# A minibinder against a helix and loop of a streptococcal immunity protein

A surface that mixes exposed hydrophobic side chains with charges and open backbone poses a double chemical problem: a binder must cover the nonpolar atoms while replacing the hydrogen bonds that neighbouring polar groups lose when water is displaced. The site studied here, on a bacteriocin immunity protein from Streptococcus, was of this kind, comprising helical segments and the loop between them.

Target sequence: MIKATKDDFYKHLSAVYNLPKGQISEELKQMILEFAKGLEKEENLYLLASRVNRYTVPELLSFGSRAPKELVNLSTYLLELEKTYRLFAIGLEDL

Starting minibinder, 92 residues: SSPDVVAFLKIKELENSGDSKALLAYVLELFKKYNPDADEAQAKAFVEQAFIVLDIKLEDFDEEDKALIEKSKKALREQLPGLAAYQLFLNQ

Here is the predicted structure of the unmutated complex.
Amino acid sequence: MIKATKDDFYKHLSAVYNLPKGQISEELKQMILEFAKGLEKEENLYLLASRVNRYTVPELLSFGSRAPKELVNLSTYLLELEKTYRLFAIGLEDL
Amino acid sequence: SSPDVVAFLKIKELENSGDSKALLAYVLELFKKYNPDADEAQAKAFVEQAFIVLDIKLEDFDEEDKALIEKSKKALREQLPGLAAYQLFLNQ
């Protein structure tokens, strides 16, 4: 279980955005930037994680084992937030 | 029989058993077999996201989200054909 913070979320988004040109699609890079720009206004980071995940997963899966480490790290962070939210929603928080 | 058919049958068996830990472990092993140089974090992220994609019910999503989900399903079919074949079976 992890607690969502805007600093941690921004750190993961920034790491993916700063990947060298060509490592991820320009479309994903642009979406990462838009999520980062909106991050300060977000009230629910767990719902944001779900939205971000929807754009990252198609590209993550298409890379197979060749996904950049930063994209894998972001995906892992988003998965942990979604697991935490699911557990919290059904009363199994604190595992 | 072909490796994809073997994988499909094993996945079906494990799903029917209800042992979700065994199913996850098998699909992780299958991913590593196709991707022997993958590190553990890459394999785990891929497989966990794949199972999330398989469980999505499209009726709850708008057209933009449906398109992204279908893109993810397409990628999954290309990377893990045995798991994708089981997904197609479930949709029948």

All structures were computed, and the effect of each swap was inferred from the predicted interface rather than measured.

In the starting model, binder helix 3 placed Phe46 against target Leu61 and Gly64, and Gln49 among target Val57, Leu60 and Leu79. Binder helix 4 ran along the target from Arg54 to Gly64, while binder Phe31, Asn35 and Gln42 met the target loop around Ser65. Each step applied its swaps to the working design, the best found up to that point, and was judged against it.

## The helical face around target Pro58 and Leu61

Step 1, K74R+A75G, was predicted to reduce affinity. Binder position 74 had no stable contact as either lysine or arginine. Binder Ala75 had rested against target Leu61 and Ser62, which glycine only grazed. Binder Leu68 gained contact with target Pro58, but binder Gln49 parted from target Leu79, and binder Gln79 lost its hydrogen bond to the target Ser62 backbone. Removing the methyl group may have loosened the fit, although that swap was not isolated.

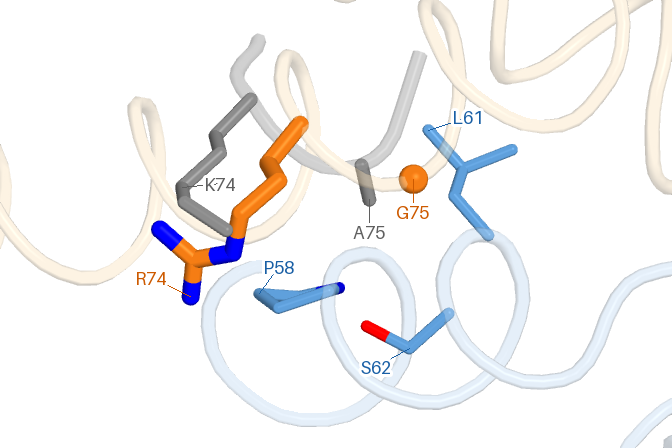
A75G and K74R are shown near target Pro58, Leu61 and Ser62, with old side chains gray, new ones orange and target residues blue. Dashes in these pictures mark polar contacts in a single prediction; only those that persist from model to model count as bonds in the text.

Bearing V53K+K71L in step 2, the binder was predicted to bind far less strongly. Its Val53 had lightly touched target Val57 and Leu61, and its Lys71 had lain against target Pro58. The variant could not be placed with confidence, leaving its contacts unknown. A charge beside the nonpolar patch was one plausible cause.

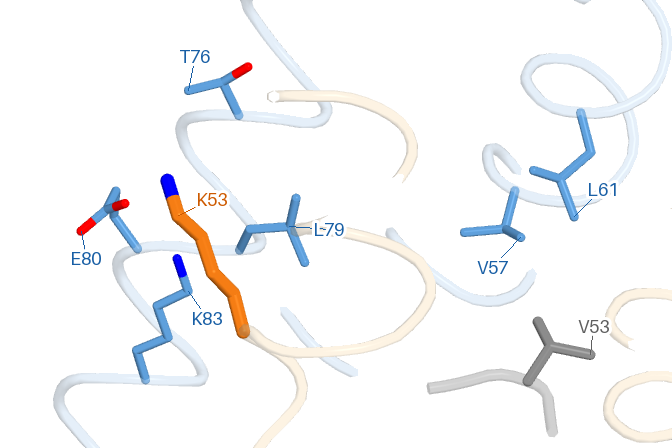
V53K is laid onto the working design's pose, with target Val57, Leu61, Thr76 and Leu79 nearby.

When it came to F46M+K71R in step 3, modelled binding became much worse, and no reliable arrangement emerged. Binder Phe46 had covered target Leu61 and Gly64, and flexible methionine may have been a poor substitute for its flat ring. Arginine kept the charge beside target Pro58 but altered the shape, so either swap could have been responsible.

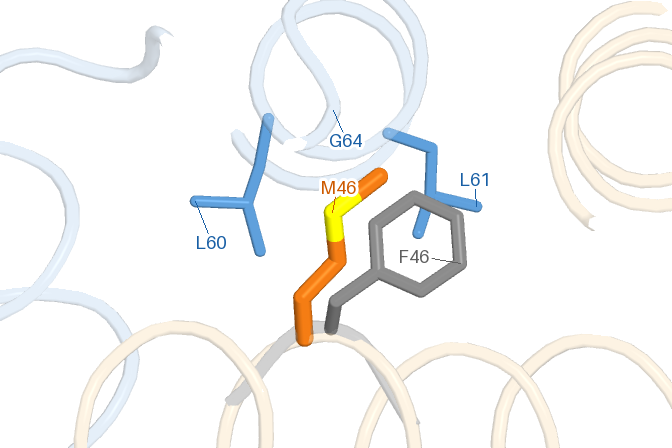
F46M is superimposed on the working design's pose beside target Leu60, Leu61 and Gly64.

## The margins and polar contacts

Grafting L54V+K73R onto the still unchanged starting sequence in step 4 greatly improved its predicted grip. Neither binder position, in helix 3 and helix 4 respectively, made steady contact with the target before or after, so the contacts did not explain the gain. Both swaps were carried forward in the new working design.

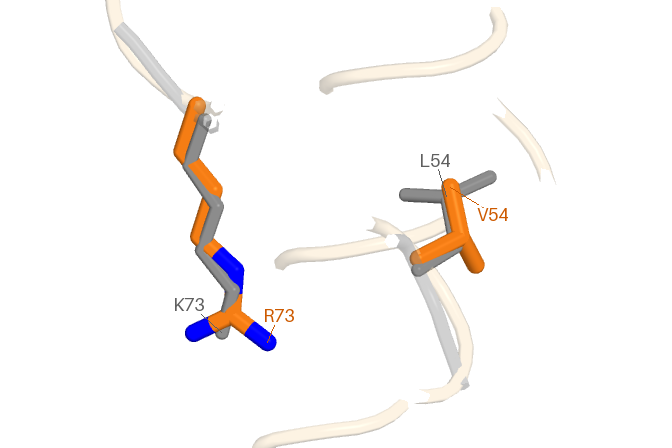
L54V and K73R are shown with no target residue close enough to be drawn.

Introducing Q42D+F61D in step 5 brought a steep decline in predicted binding. In the working design, binder Gln42 hydrogen-bonded to the backbone of target Ser65 and Ala67, and binder Phe61 leaned on target Arg54. The variant had no dependable pose. Aspartate is shorter than glutamine and lacks its hydrogen-bond donor, and it offers none of phenylalanine's broad surface, so both contacts may have suffered.

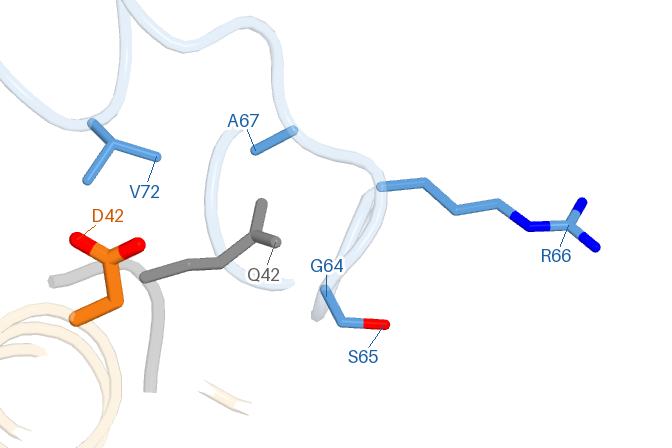
Q42D is shown beside target Ser65, Arg66, Ala67 and Val72.

Step 6, E48R+F61Y, was computed to lower affinity. Binder Glu48 had formed a salt bridge with target Lys83. Arginine preserved the packing on target Leu79 and paired instead with target Glu80, but brought a positive charge close to Lys83. Because binder Tyr61 still lay against target Arg54, repulsion at position 48 seemed the likelier explanation.

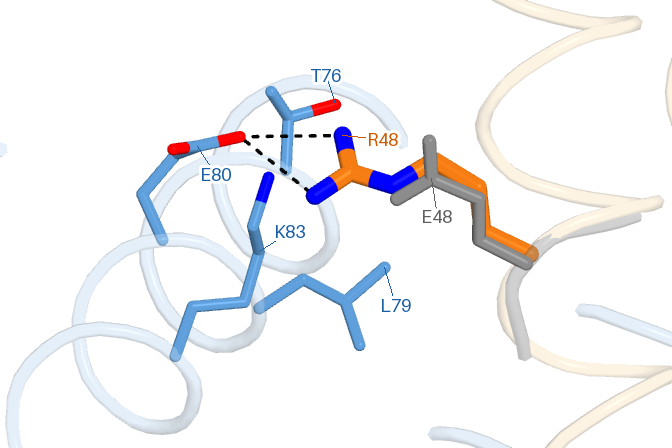
E48R is shown with target Thr76, Leu79, Glu80 and Lys83.

With N35S+Q49A+E64L+K71E in step 7, the binder was expected to bind much more weakly, and its position became uncertain. Binder Asn35 had hydrogen-bonded to target Ser65, binder Gln49 to target Asn53 and Ser75, and binder Glu64 to target Tyr55. The swaps shortened or removed these polar groups and reversed the charge beside target Pro58. Their individual costs could not be separated.

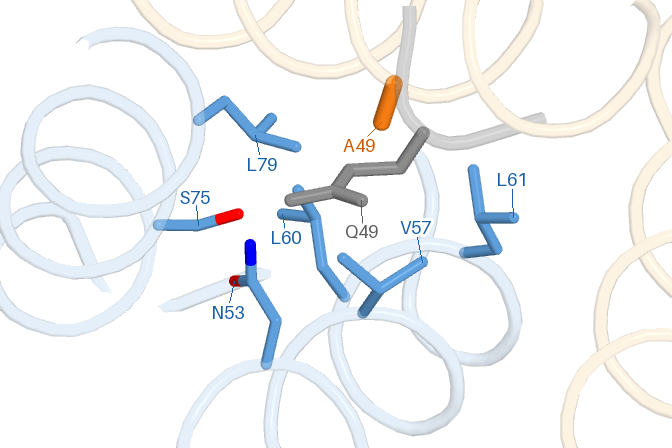
Q49A is shown among target Asn53, Val57, Leu60, Ser75 and Leu79.

## The nonpolar patch beneath binder helix 3

For V53Y+E64W in step 8, predicted binding worsened sharply. Large aromatic rings replaced the binder's small valine near target Val57 and Leu61, and its glutamate bonded to target Tyr55. Crowding or loss of that hydrogen bond could have contributed, but there was no trustworthy complex in which to check.

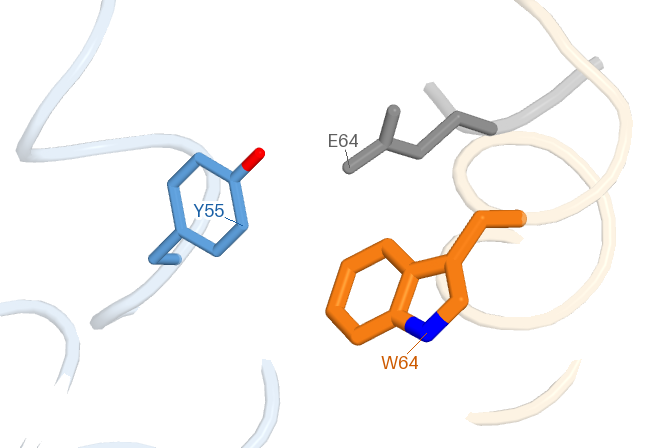
E64W is laid onto the working design's pose next to target Tyr55.

Adding A41L+F46P+E48D+F61Y to the working design in step 9 greatly loosened its modelled grip and left its placement unresolved. Proline was the most evident suspect, since it removed the ring over target Leu61 and, lacking a backbone NH, tends to disrupt helices. The shorter binder Asp48 might also have struggled to reach target Lys83.

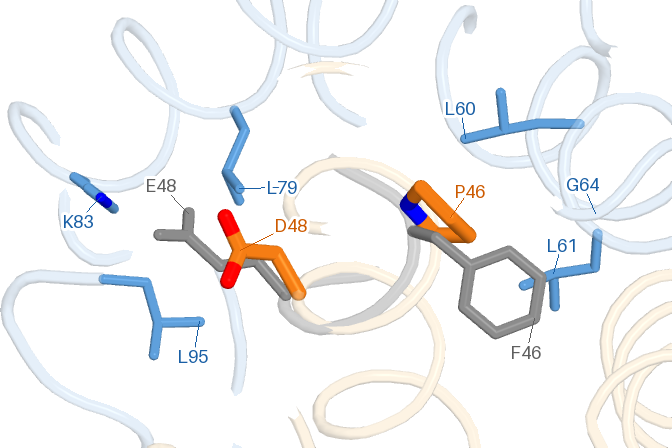
F46P and E48D are shown with target Leu60, Leu61, Gly64, Leu79 and Lys83.

Introducing A38G+V53L in step 10 produced a decline in computed binding. Binder position 38 still only brushed target Ser65. Binder Leu53 retained valine's faint contact with target Leu61 but not with Val57, while binder Gln42 gained packing on target Val72. These small shifts did not clearly account for the result, and the working design remained that of step 4.

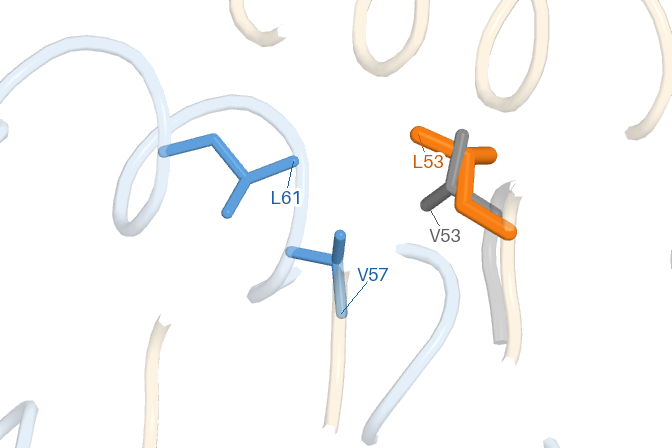
V53L is shown beside target Val57 and Leu61.

## The target loop and its flanks

Step 11, Q42F+A75G+Q79N+A84G, was predicted to enhance affinity. Binder Phe42 exchanged glutamine's backbone hydrogen bonds for broad packing against target Leu60, Phe63, Ser65, Arg66, Ala67 and Val72. Binder Asn79 hydrogen-bonded to the backbone of target Leu61 as well as Ser62. Binder Gly75 scarcely reached the target, and Gly84 made no steady contact.

Elsewhere, binder Phe31 left the target loop, binder Asn35 traded its hydrogen bond to target Ser65 for packing on Gly64, and binder Leu68 reached target Pro58. The new ring and the added backbone bond were both plausible contributors, but neither was isolated. All four swaps entered the working design.

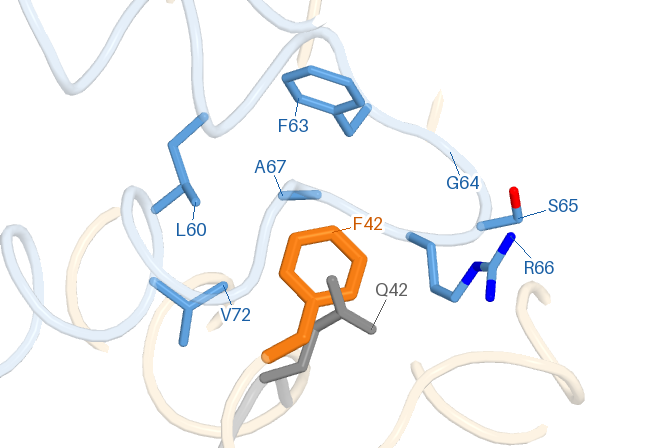
Q42F is shown with target Leu60, Phe63, Ser65, Arg66, Ala67 and Val72.

Bearing D37H+A41L+F46W+K71F in step 12, the binder was predicted to bind far less strongly, despite several new contacts. Binder Leu41 settled against target Val72, and binder Phe71 against target Pro58 and Ser62. Binder Trp46 covered target Leu60 and Leu61 and hydrogen-bonded to the backbone of Leu61 and Phe63. On the other side, binder position 37 lost its slight contact with the loop, and binder Asp65 its packing on target Arg54. The contacts did not explain so large a decline, a reminder that more contact need not mean a better design.

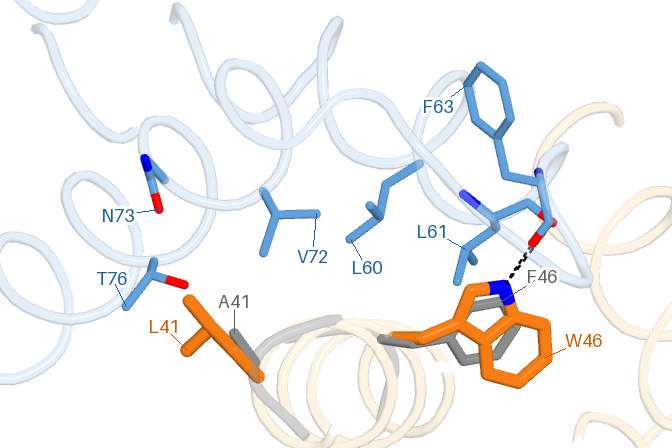
F46W and A41L are shown near target Leu60, Leu61, Phe63 and Val72.

In the case of F46L+Q49Y+E64D+N79D in step 13, modelled binding became far worse, with no credible pose. Tyrosine may have been too bulky where binder Gln49 had combined nonpolar packing with hydrogen bonds to target Asn53 and Ser75. Aspartate also lacked the amide donor that binder Asn79 could offer the target backbone.

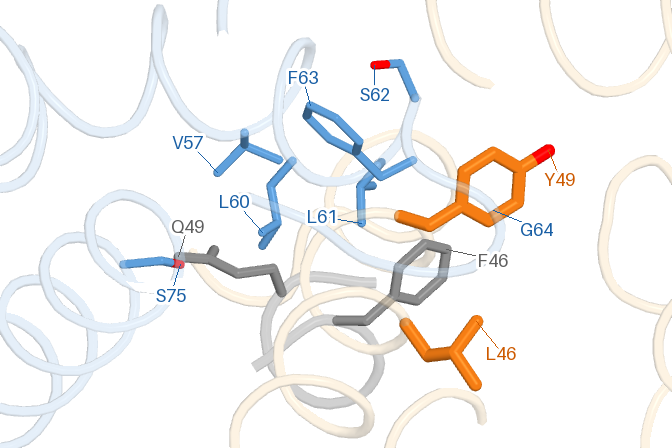
Q49Y and F46L are superimposed on the working design's pose near target Val57, Leu60, Leu61 and Ser75.

Grafting F42L+S72G+G75A+N79Q onto the working design in step 14 severely weakened its predicted hold, and the variant could not be reliably positioned. Binder positions 75 and 79 reverted to their starting residues, the ring against the target loop was removed, and glycine replaced a serine that had skimmed target Val57, Pro58 and Leu61. Poorer loop packing or a less stable helix 4 might have contributed.

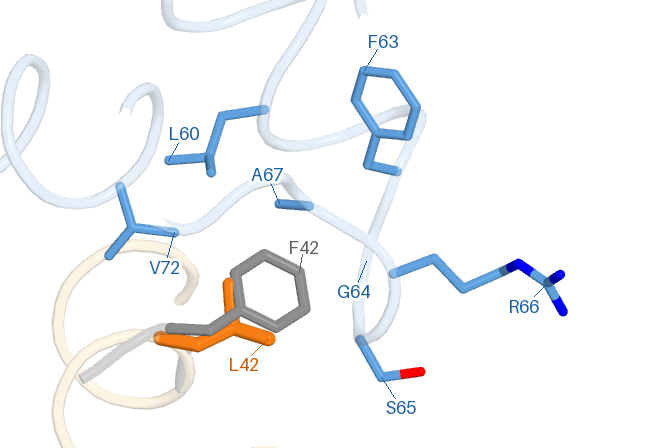
F42L is shown beside target Leu60, Phe63, Ser65, Ala67 and Val72.

Introducing L28I+N35F+D37E+L76I in step 15 gave a large drop in expected binding and no well-defined complex. Of the binder residues replaced, only Asn35 had packed against the target, at Gly64, while the others touched it marginally or not steadily. This suggested, without establishing, that phenylalanine was poorly suited to that binder loop position.

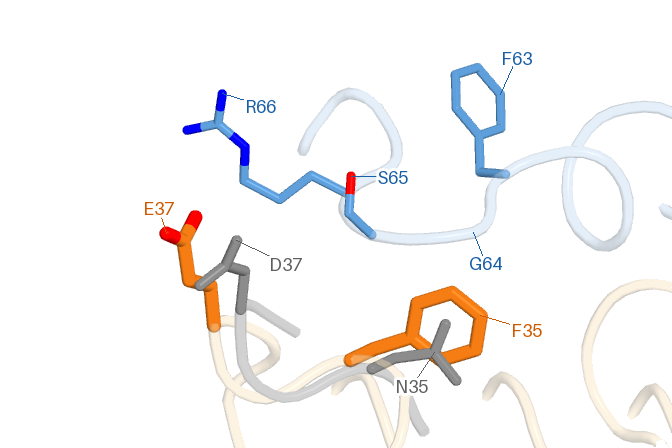
N35F and D37E are laid onto the working design's pose beside target Phe63, Gly64, Ser65 and Arg66.

Step 16, F42Q+L76I, was predicted to be roughly neutral for affinity and was not retained. Binder Gln42 gave up the ring's packing and recovered its hydrogen bonds to the backbone of target Ser65 and Ala67. Binder Ile76 pressed on target Leu61, which leucine had only grazed, and binder Val53 now packed there too. The target loop therefore appeared to accept either an amide or an aromatic ring, although Ile76 could have offset a loss.

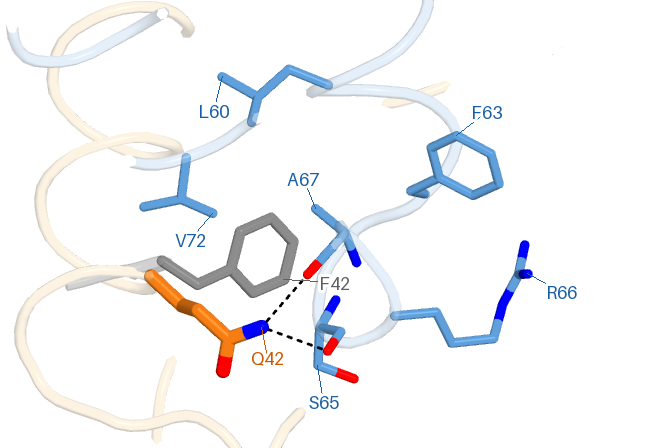
F42Q is shown with target Leu60, Phe63, Ser65, Arg66, Ala67 and Val72.

Carrying N35F+L76I in step 17, the binder was computed to bind much less strongly. Binder Phe35 lay against target Gly64 and Ser65, and binder Ile76 again met target Leu61. However, binder Gln49 lost its packing on target Leu60, and binder Asn79 its hydrogen bond to the target Ser62 backbone. Since L76I had been tolerated alongside F42Q, N35F was the likelier cause, perhaps because its bulk shifted the binder.

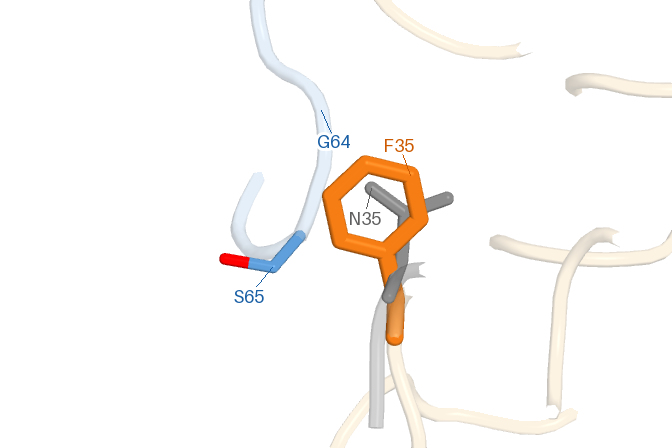
N35F is shown next to target Gly64 and Ser65.

As for F42I+L68D in step 18, predicted binding deteriorated greatly. Of the surface that binder Phe42 had covered, isoleucine retained only target Val72. Binder Leu68 had spanned target Arg54, Tyr55 and Pro58, whereas aspartate merely brushed Pro58. Binder Asn35 regained its hydrogen bond to target Ser65, but this apparently could not make up for the packing lost in both places.

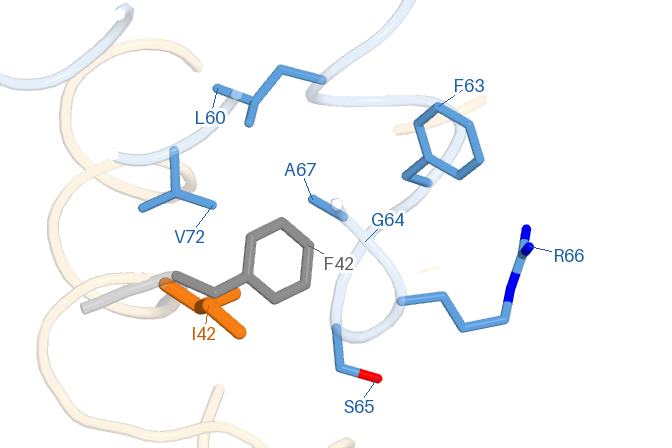
F42I is shown among target Leu60, Phe63, Arg66, Ala67 and Val72.

## The interface as a whole

The best design was that of step 11, which carried Q42F+L54V+K73R+A75G+Q79N+A84G. Its interface was modelled with confidence, and it was predicted to bind far better than the starting design.

Final sequence: SSPDVVAFLKIKELENSGDSKALLAYVLELFKKYNPDADEAFAKAFVEQAFIVVDIKLEDFDEEDKALIEKSRKGLRENLPGLGAYQLFLNQ

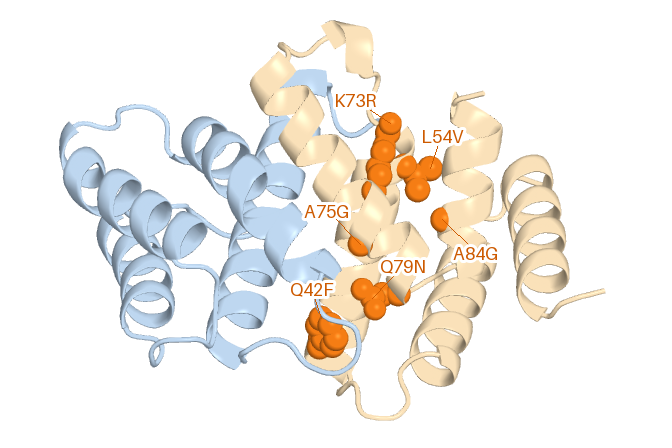
The final complex is shown with the target pale blue, the binder pale orange and the side chains that differ from the start as orange spheres.

The predictions favored a binder that combined close nonpolar packing with well-placed amides. On binder helix 3, this meant Phe46 over target Leu61, Gln49 bonded to target Asn53 and Ser75, and acidic Glu48 facing target Lys83. Binder position 42 engaged the target loop through either phenylalanine packing or, alongside Ile76, glutamine hydrogen bonds. On binder helix 4, the favored design paired Asp65 with target Arg54, laid hydrophobic Leu68 across target Arg54, Tyr55 and Pro58, kept Lys71 against that proline, and offered Asn79 to the backbone of target Leu61 and Ser62. Binder Val54 and Arg73 were favored as a pair, for reasons the contacts did not reveal.

Because swaps always came in groups, the cautions were inferences. The predictions disfavored variants with a bulky ring at binder position 35, anything larger than valine at 53, a positive charge at 48, aspartate or an aliphatic residue at 42, or aspartate at 68. They also disfavored every variant that replaced binder Phe46, Gln49 or Lys71, even when larger side chains touched more of the target.